Client: An aspartate sits among exposed leucines on a helix of my target, the two-component response regulator VirG from Tritonibacter multivorans.

The target sequence is MAHVLVLEDDPGLRLVFAEALRRQGDRVDAVGSCAEAIAYLRCVCPSLVVLDLKIGSELSLSVADYAALRYPQLPVLCVTGCGMFAHGELFALSPNISCVLRKPVSIQDFRSTVQHMCTTLRCAAS

My starting minibinder, 89 residues long, is SKKALKKVLDKKLEGFKNLVDSLKKKYDFSDKVKAQMQNVIDQLQNFIDNAIKNGMPAKSAIHTADLMIQSHKDLLQPIVEDYLAAQAQ

A model of the two together, with the target as the first chain:
Amino acid sequence: MAHVLVLEDDPGLRLVFAEALRRQGDRVDAVGSCAEAIAYLRCVCPSLVVLDLKIGSELSLSVADYAALRYPQLPVLCVTGCGMFAHGELFALSPNISCVLRKPVSIQDFRSTVQHMCTTLRCAAS
Amino acid sequence: SKKALKKVLDKKLEGFKNLVDSLKKKYDFSDKVKAQMQNVIDQLQNFIDNAIKNGMPAKSAIHTADLMIQSHKDLLQPIVEDYLAAQAQ
């Protein structure tokens, strides 16, 4: 059982990701904007952040950087179709980015990756 | 040209550095916060260096740099807000 924050601006895809994780028993909080994600992280430390790098007309680097500042051990999964960065450059955008999935991604690969990260890269909870 | 692109990108980075410097003069941030501020500057510098080295099309490089700078500026606000909240305690 993990607690996952999902940042995805497309409401259909946001729902698909959230429901896929909820079906495997995870608690999921899903938001559509960088401002909402930062507001969430100011009050709550999830087990994992899933973010798309491009949110509307902006990049979500602020979210990844804020997570790294506030929760240095909080892993980030980047799921993106953004072509602005070479594959290896995506890992360099934040120290907390532990895995990258390029869209299109199968729901099975998405679920398996989240489950693996939450099992292996546990948030330091009491 | 690479020189013209570099001049444009360097000016954008200098503007962001000046903003960061002004905040550092105004607030006594922790070493951890200052290191994160420097890390985002280093990310921008690394992007600029790679864009020039790899011959990235000028329009793409400028657009990406503008998006990166805006996202990093959006980081600065919650940093200041968290600092002020901590000082109130």
């Amino acid at each position: 059982m993990a607690h996952v924050l999902v940042l995805e601006d497309d409401p259909g895809l946001r729902l698909v990701f959230a429901e896929a994780l909820r079906r495997q028993g995870d608690r999921v909080d899903a938001v559509g904007s960088c401002a909402e994600a930062i507001a969430y992280l100011r009050c709550v430390c999830p087990s994992l952040v899933v973010l798309d790098l491009k949110i509307g007309s902006e990049l979500s680097l602020s979210v990844a950087d804020y997570a790294a500042l506030r929760y240095p051990q909080l892993p980030v999964l980047c799921v993106t179709g953004c072509g602005m960065f070479a594959h290896g450059e995506l890992f360099a955008l934040s120290p907390n980015i532990s895995c990258v999935l390029r869209k299109p991604v199968s729901i099975q690969d998405f679920r398996s990756t989240v489950q693996h990260m939450c099992t292996t890269l546990r948030c330091a909870a009491s | 040209s690479k020189k013209a692109l570099k001049k444009v990108l360097d000016k954008k980075l200098e503007g962001f550095k000046n903003l960061v410097d002004s905040l550092k003069k105004k607030y006594d941030f922790s070493d951890k916060v200052k290191a994160q501020m420097q890390n985002v500057i280093d990310q921008l510098q690394n992007f600029i260096d790679n864009a020039i080295k790899n011959g990235m099309p000028a329009k793409s490089a400028i657009h990406t740099a503008d998006l990166m700078i805006q996202s990093h500026k959006d980081l600065l606000q919650p940093i200041v807000e968290d600092y002020l909240a901590a000082q109130a305690q």

Consultant: That aspartate is D65, flanked by L61 and L69. The binder covers this surface with its second and third helices, reaching the target's M84 and F85 at one end and R42 and R70 at the other. Every structure and binding effect here is computed, not measured. We compare each variant with the incumbent, the best design so far.

Client: Does Q36H, in the binder's second helix, weaken its hold?

Consultant: Yes, the predicted hold is much weaker. Histidine keeps glutamine's hydrogen bond to the target's D65 backbone and its contact with L69, but binder Q43 loses its bond to D65. The ring may crowd its neighbours.

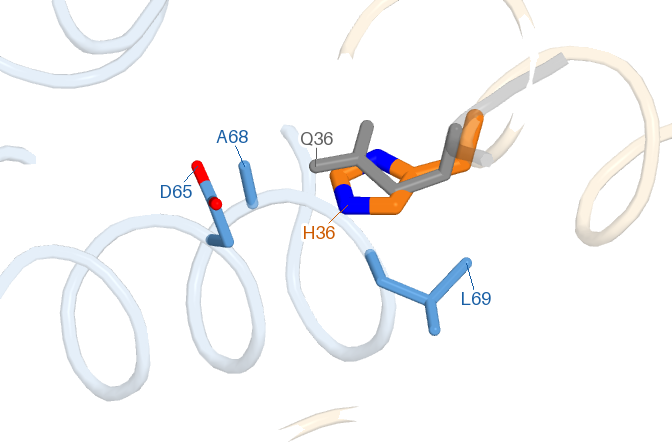
Q36H by target D65 and L69, with the old side chain gray, the new orange and target residues blue. Throughout, dashed lines are the polar contacts of just the one model drawn; some don't hold up in repeat predictions, and the text doesn't count them.

Client: Is N39S+S71R favourable for binding?

Consultant: No, it is predicted to be very unfavourable, with no reliable placement. Binder N39 only grazes target P95, whereas S71, in the third helix, hydrogen-bonds to the backbone of target L59, L61 and S62. Arginine may not fit there, but neither mutation is isolated.

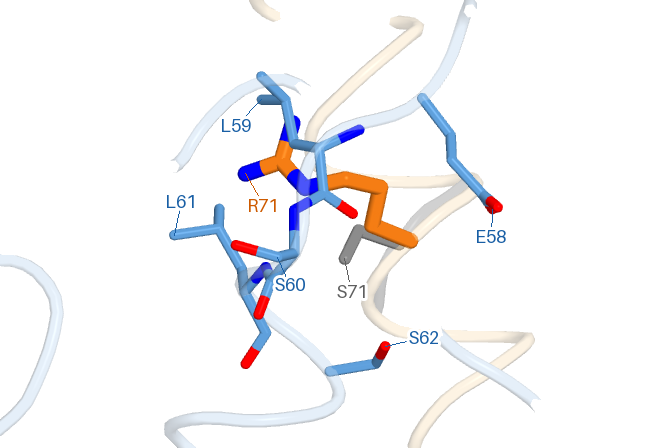
S71R laid onto the earlier pose, by target L59, L61 and S62.

Client: Rate Q36N as positive, negative or null for affinity.

Consultant: Strongly negative, by prediction, and the binding mode becomes uncertain. Asparagine keeps the amide but may be too short to reach the target's D65 backbone and L69.

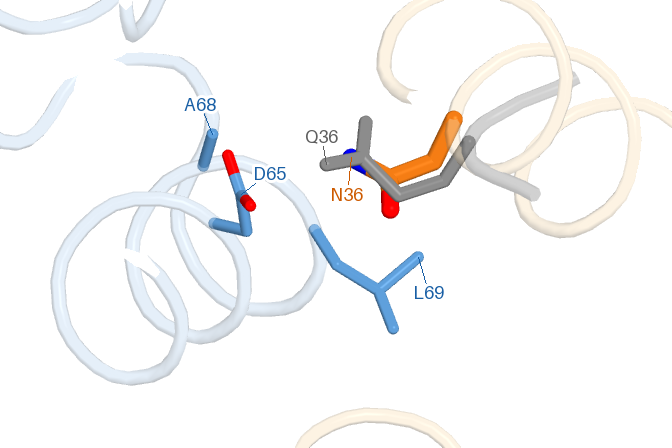
Q36N near target D65 and L69.

Client: With Q36K, is the complex more or less stable?

Consultant: More stable in the model, so this becomes the incumbent. Lysine still lies against target L69 and trades the backbone bond for a salt bridge with D65, while binder H72 lets go of L61 and D65. A long, flexible, positively charged side chain seems to suit this spot.

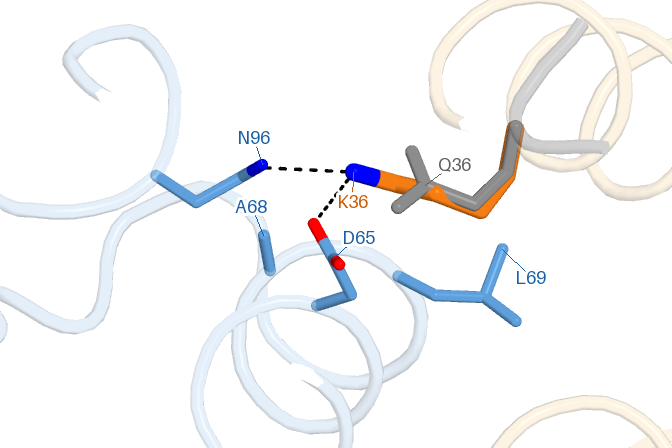
Q36K near target D65 and L69.

Client: How does L75I change affinity?

Consultant: It probably lowers it sharply, as no convincing complex is predicted. Binder L75, in the third helix, nestles against target S62, D65 and Y66. Isoleucine branches closer to the backbone, which may spoil that fit.

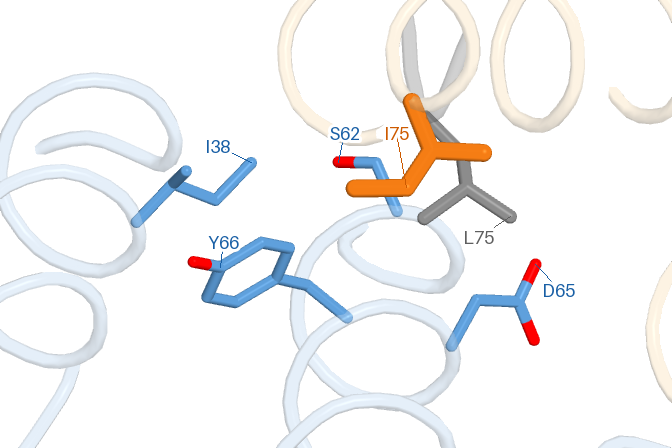
L75I among target S62, D65 and Y66.

Client: Does E81L loosen the hold?

Consultant: No, the modelled hold is about the same, and the incumbent stays. A third-helix salt bridge to target R42 gives way to nonpolar contact with that arginine, and binder T64 leaves target F85. This charge pair looks dispensable.

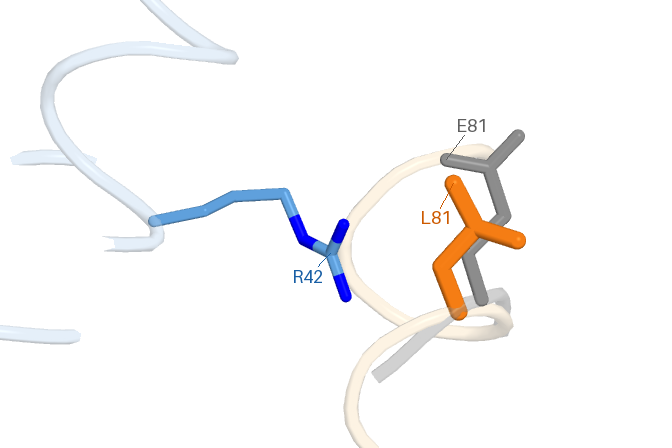
E81L beside target R42.

Client: Would you call L67F favourable?

Consultant: No, the prediction is highly unfavourable and gives no dependable pose. Binder L67, in the third helix, rests against target L59 and M84, where a rigid aromatic ring may be too bulky.

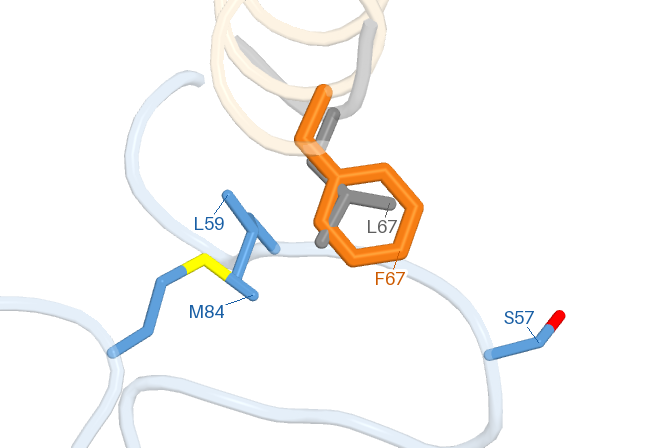
L67F near target L59 and M84.

Client: Is V33L positive, negative or null?

Consultant: Heavily negative, most likely, with no settled pose predicted. Binder V33, in the second helix, only brushes target L69, so the contacts don't explain a loss this large.

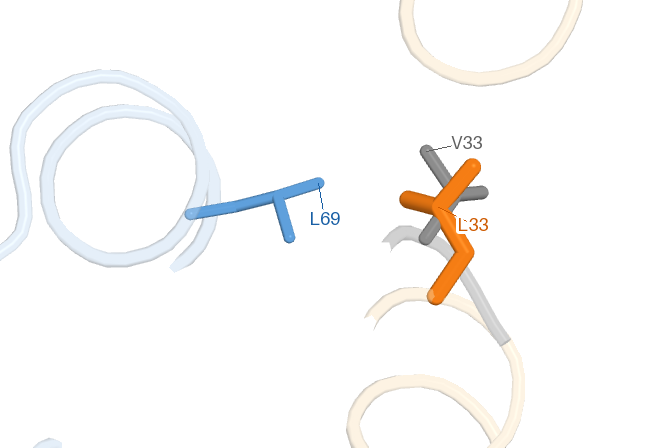
V33L near target L69.

Client: Would D82V make the complex more or less stable?

Consultant: Far less stable, by prediction, with no trustworthy docking. Binder D82, late in the third helix, forms salt bridges with target R42 and R70 and a hydrogen bond with Y66. Valine can supply none of these.

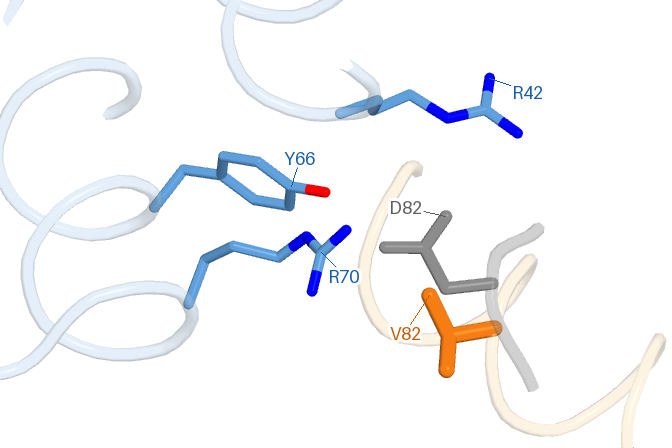
D82V by target R42, Y66 and R70.

Client: What does L67Q do to affinity?

Consultant: Expect a steep drop, as the model cannot place the binder reliably. Glutamine brings a polar amide to the target's greasy L59 and M84. Taken with phenylalanine, this suggests both shape and hydrophobicity matter here.

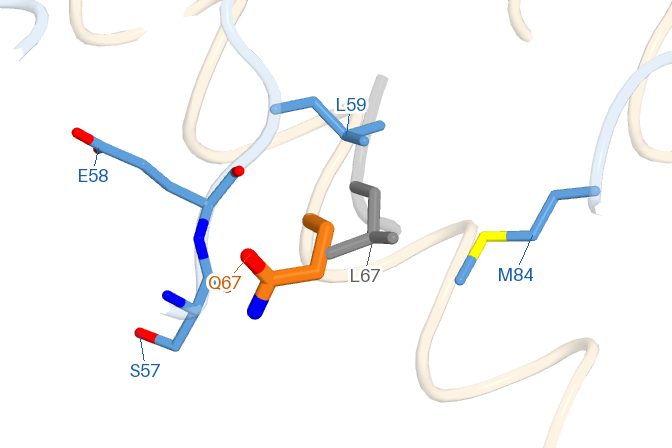
L67Q near target L59 and M84.

Client: Does Q43N+E81L reduce the hold?

Consultant: No, the predicted hold is firmer, and both mutations enter the incumbent. In the second helix, Q43 bonds to target D65, while the shorter N43 touches L93 and bonds to its backbone instead. Binder L81 leans on target R42, and V33 gains contact with target L69. Since E81L alone is neutral, the benefit probably comes from Q43N or the pairing.

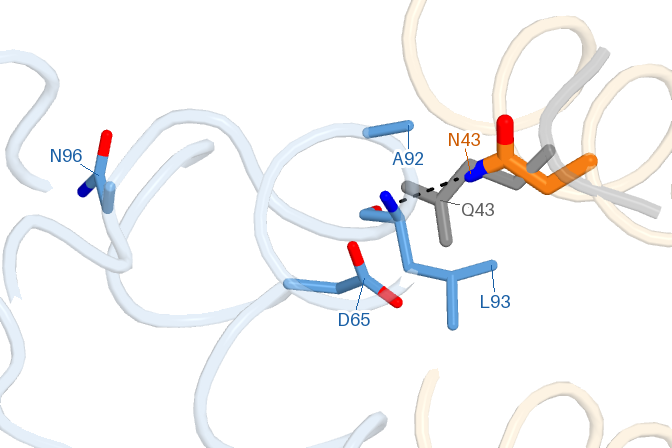
Q43N near target D65 and L93.

Client: Is M56R a favourable change?

Consultant: It is predicted to be neutral, so we leave it out. The methionine, in a binder loop, has no lasting contact with the target. Arginine hydrogen-bonds to the backbone of target M84, but binder T64 loses touch with that residue, perhaps cancelling the gain.

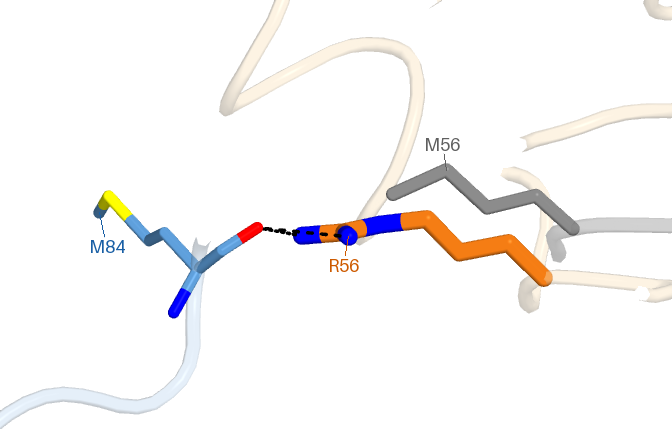
M56R beside target M84.

Client: How do you rate M68V for affinity?

Consultant: Null, most likely, and the incumbent stands. This third-helix position swaps target F85 for L61 and L93, while binder V33 slips off target L69. One set of hydrophobic contacts apparently substitutes for another.

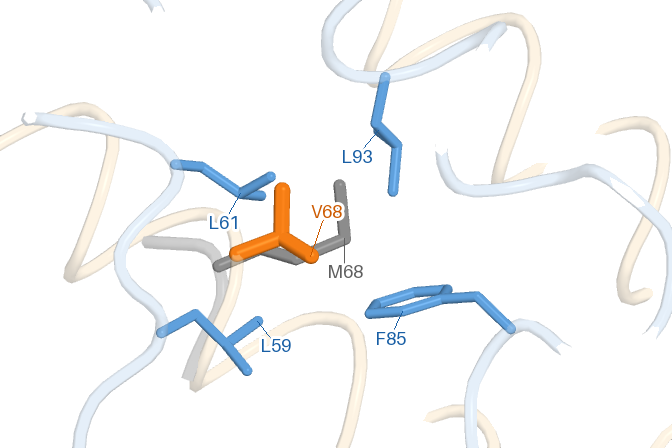
M68V among target L61, F85 and L93.

Client: If P78V goes in, is the complex more or less stable?

Consultant: More stable, as computed, making a new incumbent. Valine keeps proline's contacts with target I38 and Y66 and adds R42. Binder M68 regains target L61, though N43 loses its nonpolar contact with target L93. Removing proline also restores a backbone NH, which may steady the third helix.

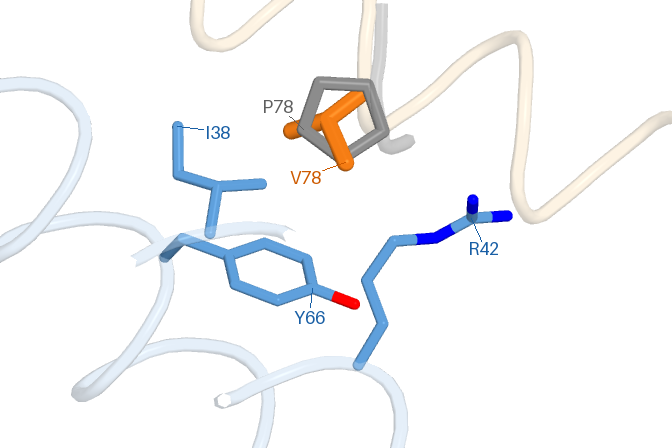
P78V by target I38, R42 and Y66.

Client: How does N43K affect affinity?

Consultant: It probably lowers it, going by the prediction. Lysine keeps the bond to the target's L93 backbone, touches L93 and adds a salt bridge with D65, yet binder V78 loses target R42. With binder K36 already paired to D65, another positive charge may simply compete.

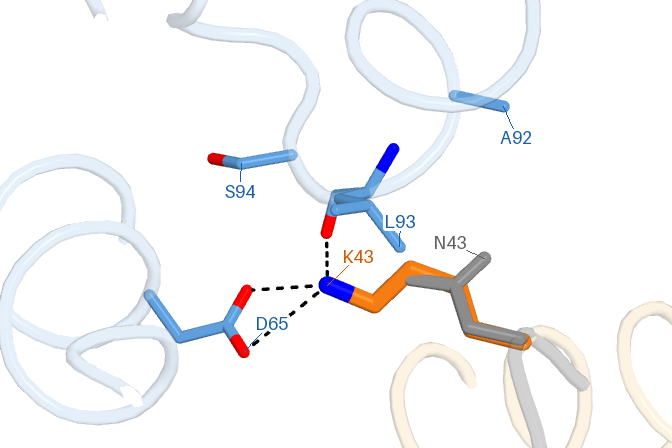
N43K near target D65 and L93.

Client: Does N43K+L75F weaken the hold?

Consultant: Yes, the modelled hold is reduced. Lysine behaves as before, and binder V78 again loses target R42. Phenylalanine keeps leucine's contacts and adds target L69, while binder H72 regains target L61. The ring seems to be accommodated, but does not rescue N43K.

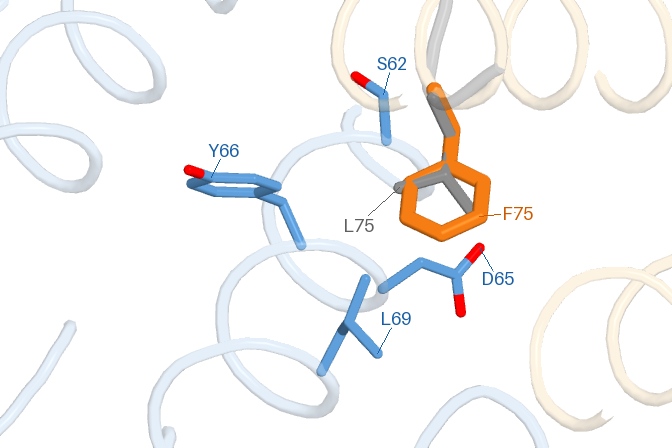
L75F among target S62, D65, Y66 and L69.

Client: Is V78A favourable for binding?

Consultant: It is neutral in the prediction, so valine stays. Alanine keeps target Y66 but gives up I38 and R42. Binder M68 leaves target L61, and N43 touches target L93 again. Valine's advantage may therefore owe more to replacing proline than to its own contacts.

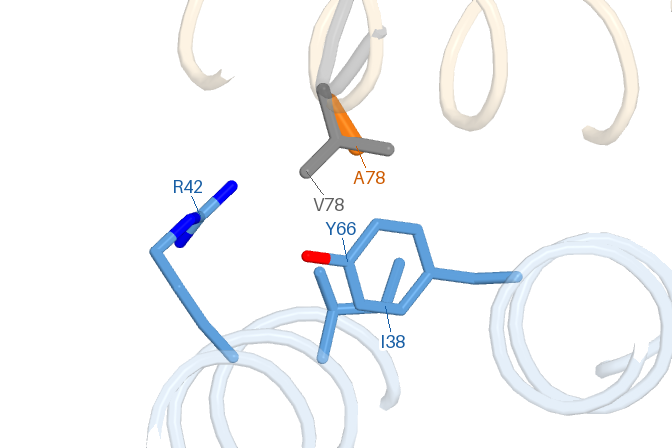
V78A by target I38, R42 and Y66.

Client: Positive, negative or null for D82N?

Consultant: Strongly negative, most likely, and no credible pose is predicted. Asparagine is aspartate's size and could still hydrogen-bond to target Y66, but cannot form salt bridges with R42 and R70. Alongside D82V, that points to the negative charge as the requirement.

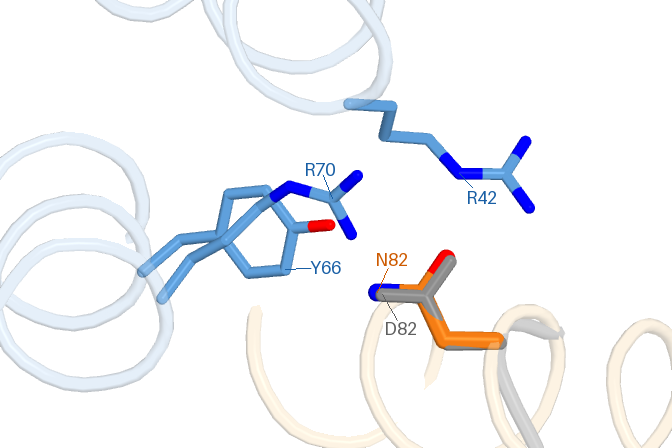
D82N laid onto the earlier pose, by target R42, Y66 and R70.

Client: Would the complex be more or less stable with K32R?

Consultant: About equally stable in the model, so lysine stays. In the second helix, either residue lies along target L69 and bonds to its backbone. Binder N43 gains contact with target L93, while S71 loses some with target L59. Either long, basic side chain seems to serve.

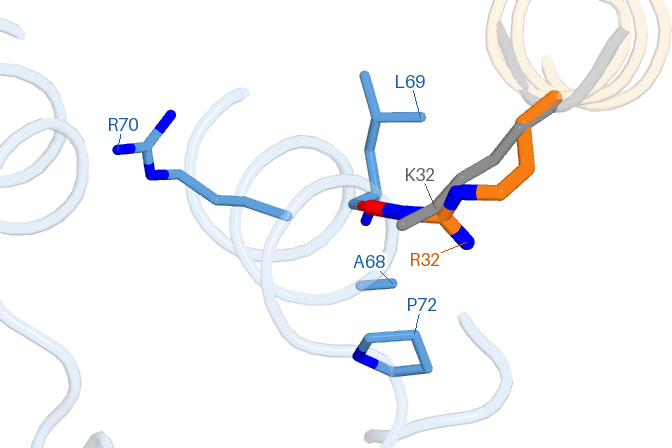
K32R beside target L69.

Client: Which design comes out best overall?

Consultant: The one carrying Q36K+Q43N+P78V+E81L. It is predicted to bind far better than the start, with a confidently modelled interface.

Its sequence is SKKALKKVLDKKLEGFKNLVDSLKKKYDFSDKVKAKMQNVIDNLQNFIDNAIKNGMPAKSAIHTADLMIQSHKDLLQVIVLDYLAAQAQ

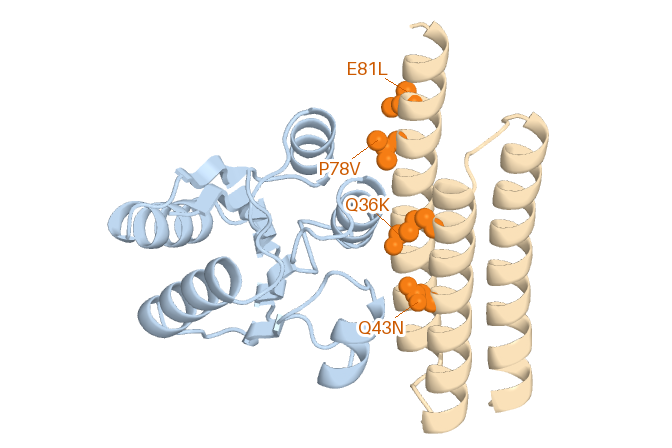
The final complex, target pale blue and binder pale orange, with changed side chains as orange spheres.

Client: So what does this target want from a binder?

Consultant: The predictions favor lysine at binder position 36 to pair with target D65, and aspartate at 82 to meet target R42, R70 and Y66. They favor leucine at 67 against target L59 and M84, and at 75 against target S62, D65 and Y66. Asparagine suits 43, at least alongside L81, bonding to the target's L93 backbone, and valine or alanine suits 78. Binder S71, which bonds to the target's backbone, looks worth keeping, though it is never changed alone. Binder F47 and T64 cover target F85, and I79 covers target L69, but these go untested. Positions 32, 56, 68 and 81 tolerate the changes tried.

The predictions argue against removing the charge at 82, a ring or polar group at 67, isoleucine at 75, leucine at 33, histidine or asparagine at 36, and lysine at 43 when K36 already engages target D65.